A binder for this site on a MazF family toxin from Enterococcus has a mixed chemical problem to solve. The target presents a strand edge whose backbone can take hydrogen bonds, a patch of nonpolar side chains, and acidic residues along the rim. Whatever displaces water here has to suit each of these surfaces. Every structure and effect described below is a prediction, and none rests on a binding measurement.

Target sequence: MKMNKIVSMYVAYVGKPEGKRRPVLIIENSENEVLFYAITSKFEHKSEHIKKLYFHINDWQDSNLKKESWIDTGTLFVLSKEKIDFKYKDIGELSQKDLNRLEEFLKDRS

Starting binder, a miniprotein of 63 residues: LRYLIIYSFGFPRLVVRFMRSRLRANGGDPEVERALRAYERDPTLETFYELAKAFVRWYRRLQ

A model of the two together, with the target as the first chain:
């Protein structure tokens, strides 16, 4: 499994008529499920508890992101592929440095 | 499209409590039970992701 791929996906919210296209970090894309975290440029107005779960992407330009961005590691999205046409557009990849930092970030969290 | 969202607040006990509540309410599932026990014994990213996958497979079958 390769935890460095960044793609653009259309994400629709339960109970809302509209969704949004947004960048996500793919954790796993298997035959049956996709696991991913959302990527956002909106960090400053979050509470301190939430900010502790946001991972700053240092090399966001190398990852082909248009803005300074964070990974929201506090919320894991799990999409079942059953009867769903999973569509995405490639954006880029985390740098190796950012991937190493992310792995440590996730392990230190308990 | 509908997504199953599993919050990770860095609190394994809350994750376990949530999962057990869902299992009790819906008759249980052997695969989810095994993955949950593995996560309880060793709460790592790997055991968390395997639990999340087992859970979504089971939950979709209930729908």
């Amino acid at each position: 499994m390769k935890m460095n791929k960044i793609v653009s996906m259309y994400v629709a919210y339960v109970g809302k008529p509209e969704g949004k296209r947004r960048p996500v970090l793919i954790i796993e894309n298997s035959e049956n499920e996709v696991l991913f975290y959302a990527i956002t440029s909106k960090f400053e107005h979050k509470s301190e508890h939430i900010k502790k779960l946001y991972f700053h992407i240092n090399d966001w330009q190398d990852s082909n992101l248009k803005k300074e961005s964070w990974i929201d590691t506090g919320t894991l999205f799990v999409l079942s592929k059953e009867k769903i046409d999973f569509k995405y557009k490639d954006i880029g990849e985390l740098s190796q440095k950012d991937l190493n930092r992310l792995e440590e970030f996730l392990k230190d969290r308990s | 499209l509908r997504y199953l969202i599993i919050y990770s607040f860095g609190f394994p006990r809350l994750v376990v409590r949530f999962m057990r509540s869902r299992l009790r309410a819906n008759g249980g599932d052997p695969e989810v039970e095994r993955a949950l026990r593995a996560y309880e014994r060793d709460p790592t990213l790997e055991t968390f992701y395997e639990l999340a996958k087992a859970f979504v497979r089971w939950y979709r079958r209930l729908q």

At the outset, binder L4, I6 and S8 pair backbone to backbone with target V78, L76 and G74. The binder's third helix covers target I27, L35 and L76 and forms salt bridges with E28 and E33. Each mutant changes the binder and is compared with the working design, the best so far.

## Position 49

Q: What does Y49→F, in the third helix, do?

A: Predicted binding is improved. Tyrosine lies against target M1, I27, L35 and L76 and hydrogen-bonds to Y37. Phenylalanine loses that bond but keeps the packing, suggesting that the ring is what this largely nonpolar patch needs. Binder Y3 also trades its contacts with target M9 and Y10 for Y13. The working design takes on F49.

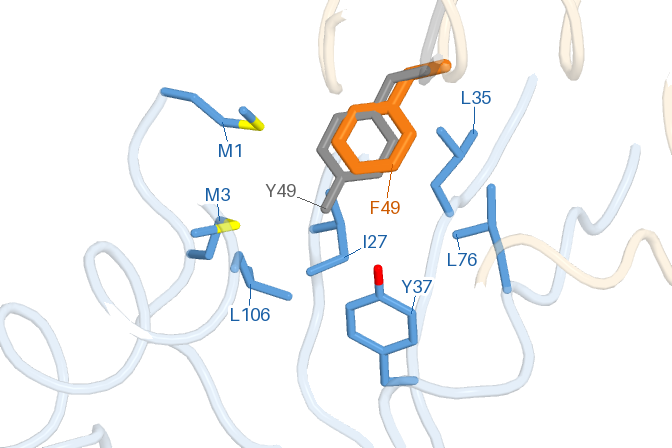
Y49→F near target I27, L35, Y37 and L76, with the old side chain gray, the new one orange and target residues blue. The close-ups each come from a single predicted structure, whose polar contacts are dashed; only those that persist from model to model count as bonds in the text.

## Position 8

Q: How does S8→N, in the binder's first strand, fare?

A: It scores far below the working design. There, serine only grazes target Y37 and T73 through L76. The bulkier asparagine may fit poorly beside the target backbone, but the mutant has no reliable placement to confirm this.

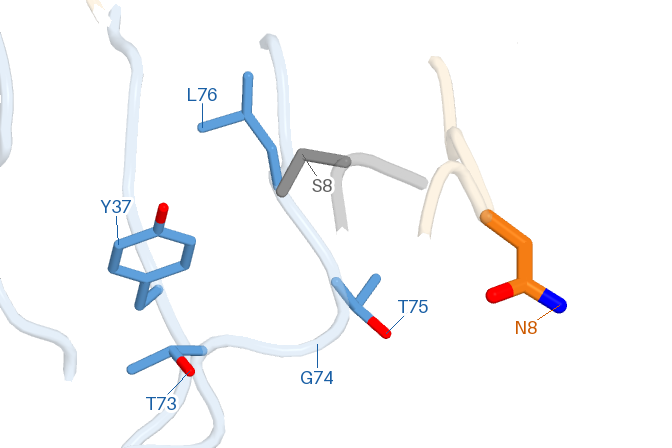
S8→N laid onto the earlier pose, beside target Y37 and T73 through L76.

## Positions 12 and 56

Q: What if P12→L in the first helix accompanies V56→M in the third?

A: The pair comes out far behind, with its position on the target uncertain. P12 has no lasting target contact, while V56 rests on target V78. Longer methionine could crowd that spot, or losing proline could alter the fold; the effects cannot be separated.

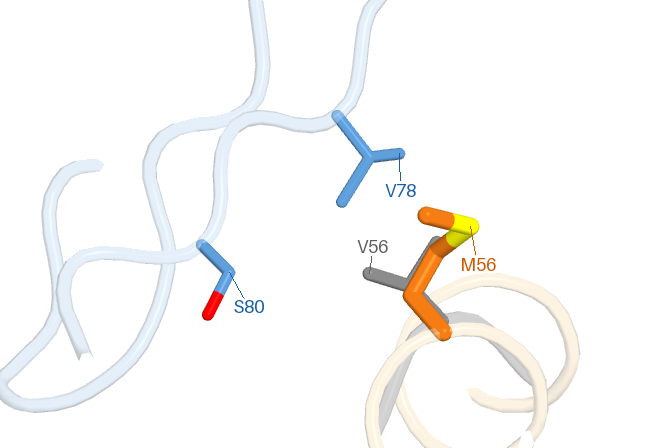
V56→M laid onto the earlier pose, with target V78 and S80.

## Glutamine at position 9

Q: What follows from F9→Q in the strand?

A: Predicted binding is greatly reduced. The phenylalanine lies against target R109, and aromatic rings suit arginine's flat charged group. Flexible, polar glutamine offers no such ring, which may contribute to the lack of a dependable pose.

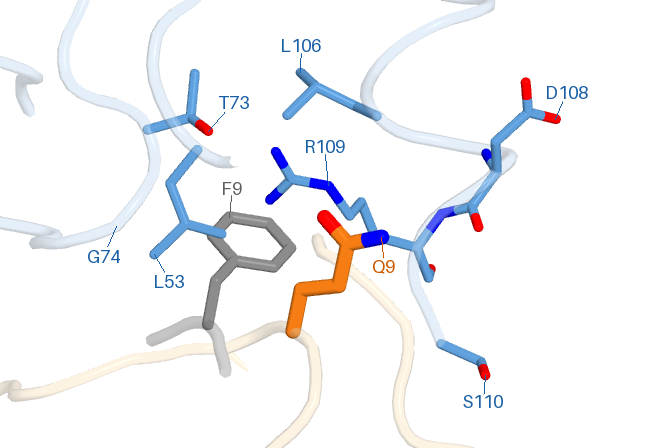
F9→Q laid onto the earlier pose, near target L53, L106 and R109.

## Tyrosine at position 9

Q: And F9→Y, which adds a hydroxyl to the ring?

A: This scores far below the working design too. The packing on target R109 gives way to an unresolved arrangement. Aromatic character alone appears insufficient, and the added polarity or length may be unwelcome.

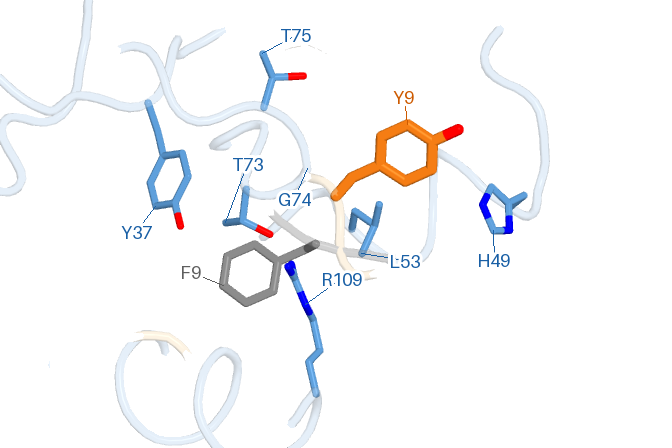
F9→Y among target Y37, H49, L53 and R109.

## Position 2

Q: How does R2→L, in the N-terminal loop, compare?

A: It falls far behind in the prediction and cannot be placed with confidence. Arginine only brushes target V14, L79 and I84, nonpolar residues that might seem to suit leucine. The contacts do not explain this result.

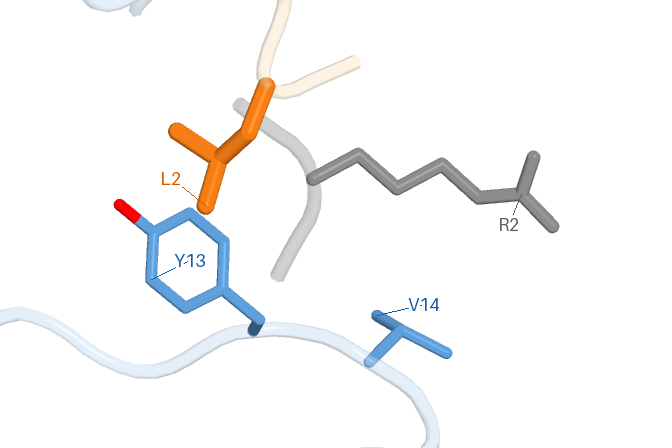
R2→L laid onto the earlier pose, beside target Y13 and V14.

## Positions 9 and 60

Q: What happens with F9→R in the strand and R60→A in the third helix?

A: Predicted binding drops sharply, and no clear pose emerges. Arginine puts a positive charge where F9 meets target R109, while alanine gives up the reach of R60 toward target S80. Either could contribute.

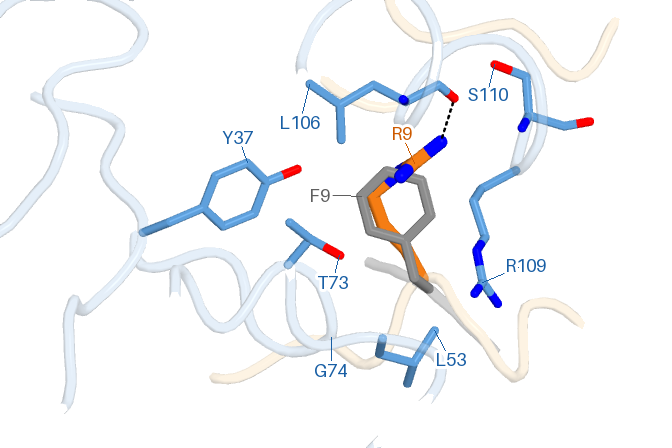
F9→R near target L53, L106 and R109.

## Positions 1 and 57

Q: Where does L1→Y at the N-terminus, with R57→S in the third helix, land?

A: It lands far below the working design, with no trustworthy placement. L1 touches target I84, and R57 forms a salt bridge with target E33. Serine cannot supply that charge and tyrosine is bulkier than leucine, but neither mutation is tested alone.

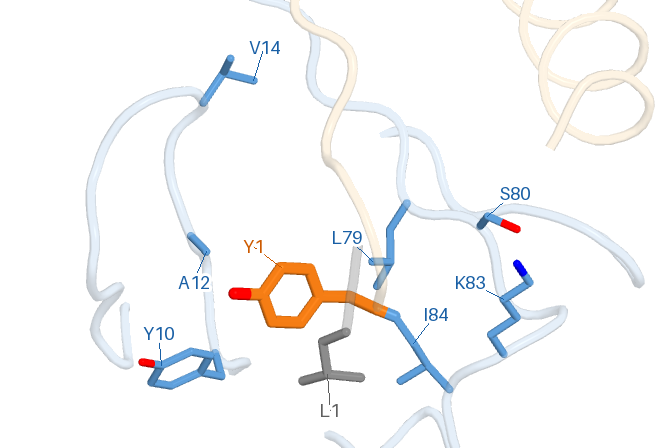
L1→Y near target V14, L79 and I84.

## Positions 3 and 9

Q: What do Y3→E in the loop and F9→E in the strand do together?

A: They greatly reduce predicted binding. Y3 nestles among target V11, A12, Y13 and L79, where burying a charge is probably costly. Glutamate could in principle pair with target R109, the neighbor of F9, but no credible pose supports this.

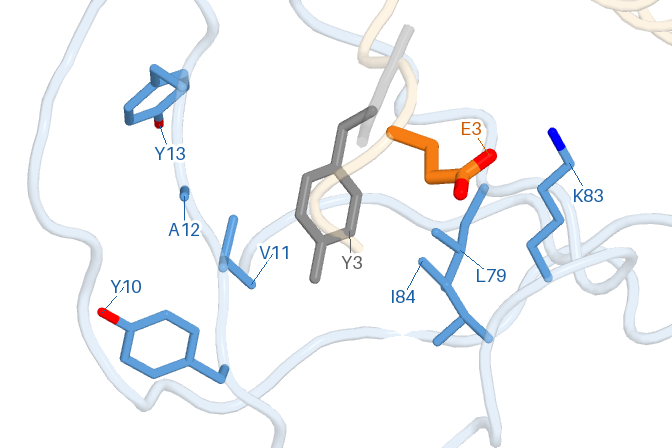
Y3→E among target V11, A12, Y13 and L79.

## Position 7

Q: How does the prediction respond to Y7→Q in the strand?

A: The mutant comes out behind. Tyrosine leans on target T75, whereas glutamine only skims G74 and T75, so lost packing is a plausible cause. Binder Y3 also loses its packing against target Y13, as does binder R57 against target E33.

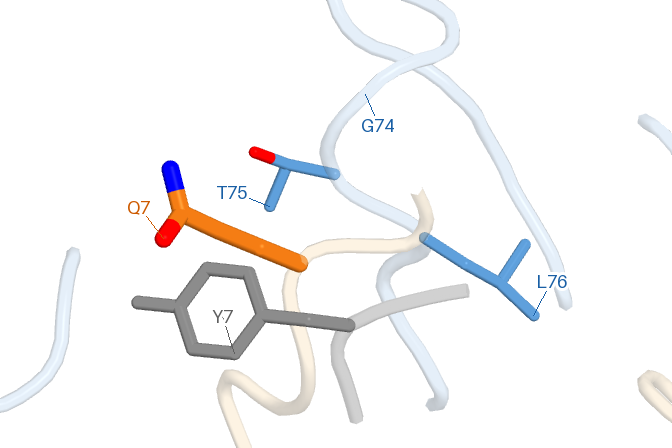
Y7→Q beside target G74, T75 and L76.

## Positions 1 and 7

Q: What about the terminal mutation L1→M with Y7→L in the strand?

A: This mutant scores far below the working design, its docking left uncertain. L1 contacts target I84 and Y7 contacts target T75. Both replacements are nonpolar, so shape may matter at one or both positions.

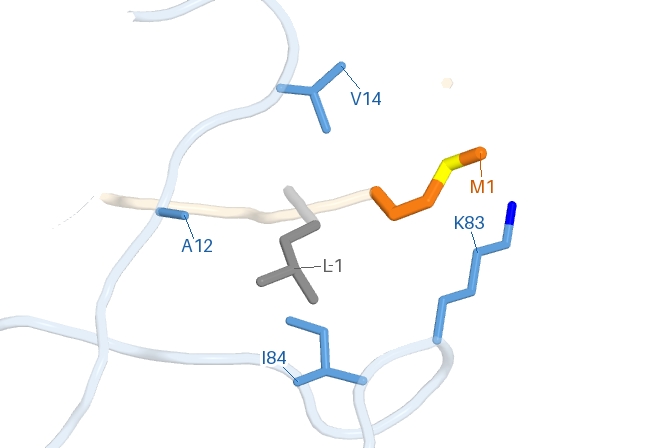
L1→M laid onto the earlier pose, near target V14, K83 and I84.

## Position 56

Q: What is the effect of V56→I in the third helix?

A: Predicted binding is much reduced, with no convincing pose. Valine sits against target V78, and isoleucine adds just one carbon. Limited room would fit both this result and the methionine mutant, though that remains an inference.

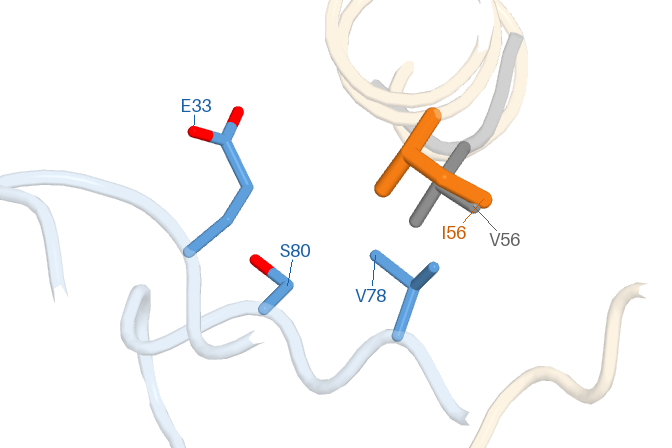
V56→I with target E33, V78 and S80.

## Positions 48 and 53

Q: How do F48→I and K53→N, both in the third helix, turn out?

A: Together they come out far behind and leave the binder's placement unresolved. F48 covers target L76, while K53 lies along target E28, E33 and L35 and pairs its charge with E28. Losing the ring, the salt bridge or both could be responsible.

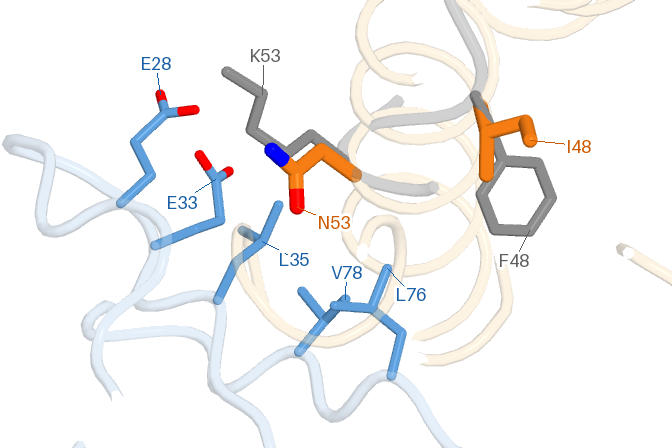
F48→I and K53→N laid onto the earlier pose, with target E28, E33, L35 and L76.

## Positions 7 and 9

Q: Suppose the strand takes Y7→L and F9→A: what then?

A: The mutant scores far below the working design and lacks a reliable pose. The rings that meet target T75 and R109 both give way to smaller side chains. Lost packing is plausible, but each mutation's share is unknown.

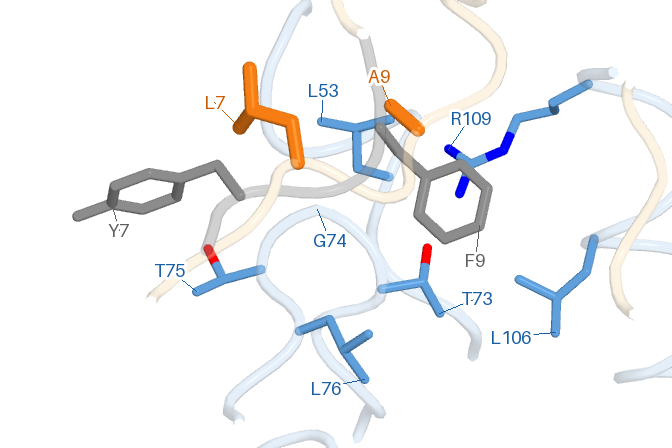
Y7→L and F9→A near target T75, L76 and R109.

## Tyrosine at position 8

Q: What does S8→Y do in the strand?

A: Predicted binding falls steeply, and the complex is poorly defined. A large ring replaces a serine in glancing contact with target Y37 and T73 through L76. As with asparagine, there may be too little space.

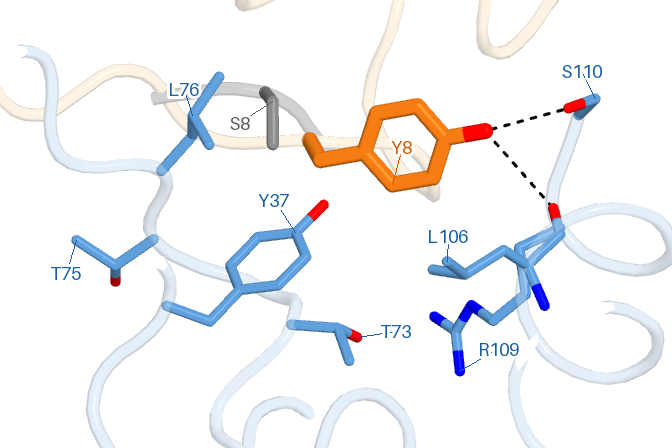
S8→Y near target Y37, T73, L76 and R109.

## Positions 5 and 45

Q: What comes of I5→A in the loop with L45→P in the third helix?

A: The pair comes out far ahead in the prediction, and the pose shifts. I5 lies against target Y13 and F77, whereas A5 touches I84 and pairs its backbone with S80. P45 keeps the leucine's contact with target L106 and adds K107.

The strand slides along the target. Binder I6 gives up its backbone bond to target L76 and packs against L79, binder Y7 leaves target T75 to pair with V78, and binder S8 meets target F77. Binder L1 loses target I84. Small alanine may permit the new alignment, and proline, often tolerated at the start of a helix, may help seat that helix. Neither can be credited alone, and both are kept.

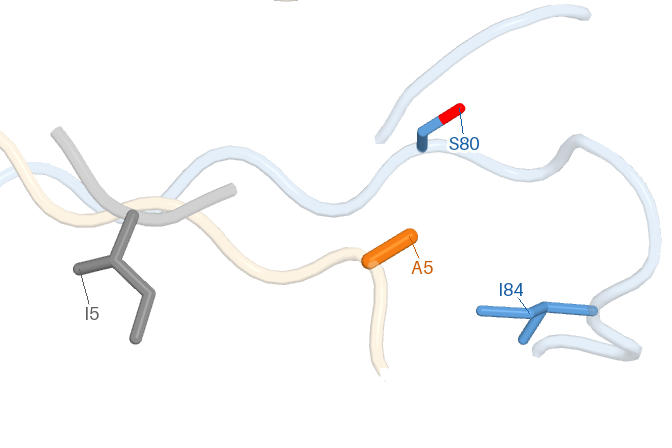
I5→A with target S80 and I84, the old binder laid onto the new pose.

## What the target favors

The best design carries I5→A, L45→P and Y49→F, and its predicted binding is greatly improved over the start.

Final sequence: LRYLAIYSFGFPRLVVRFMRSRLRANGGDPEVERALRAYERDPTPETFFELAKAFVRWYRRLQ

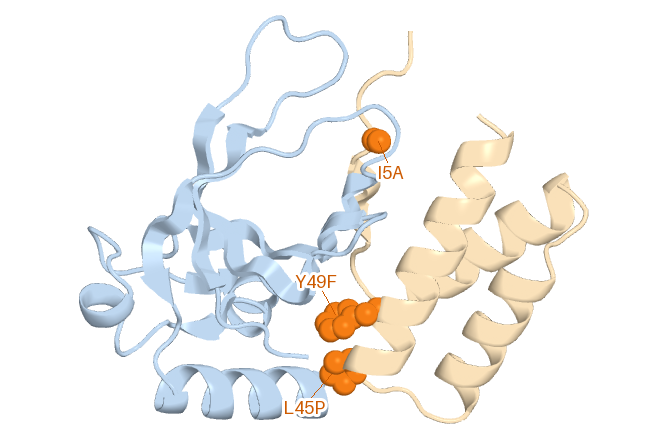
The final complex, with the target pale blue, the binder pale orange and the side chains changed from the start as orange spheres.

The predictions favor a binder that pairs with the target's strand edge, here through the backbones of binder A5, Y7 and F9 against target S80, V78 and L76. Nonpolar and aromatic side chains flank this pairing: binder Y3 and L4 meet target V14 and Y13, binder I6 meets F77 and L79, and binder F11 meets H49 and L53. Alanine at binder position 5 and proline at 45 are favored as a pair.

On the helix, binder F48 and F49 cover the nonpolar patch around target L76, with no hydroxyl needed at 49, and compact V56 fits against target V78. Long, positive side chains at binder 53, 57 and 60 form salt bridges with target E28, E33 and E82.

The predictions disfavor larger residues at binder 8 and 56, replacements for R2, Y7 or F9, and combinations that strip the helix of those positive charges. These cautions come from the earlier pose and remain untested in the shifted one.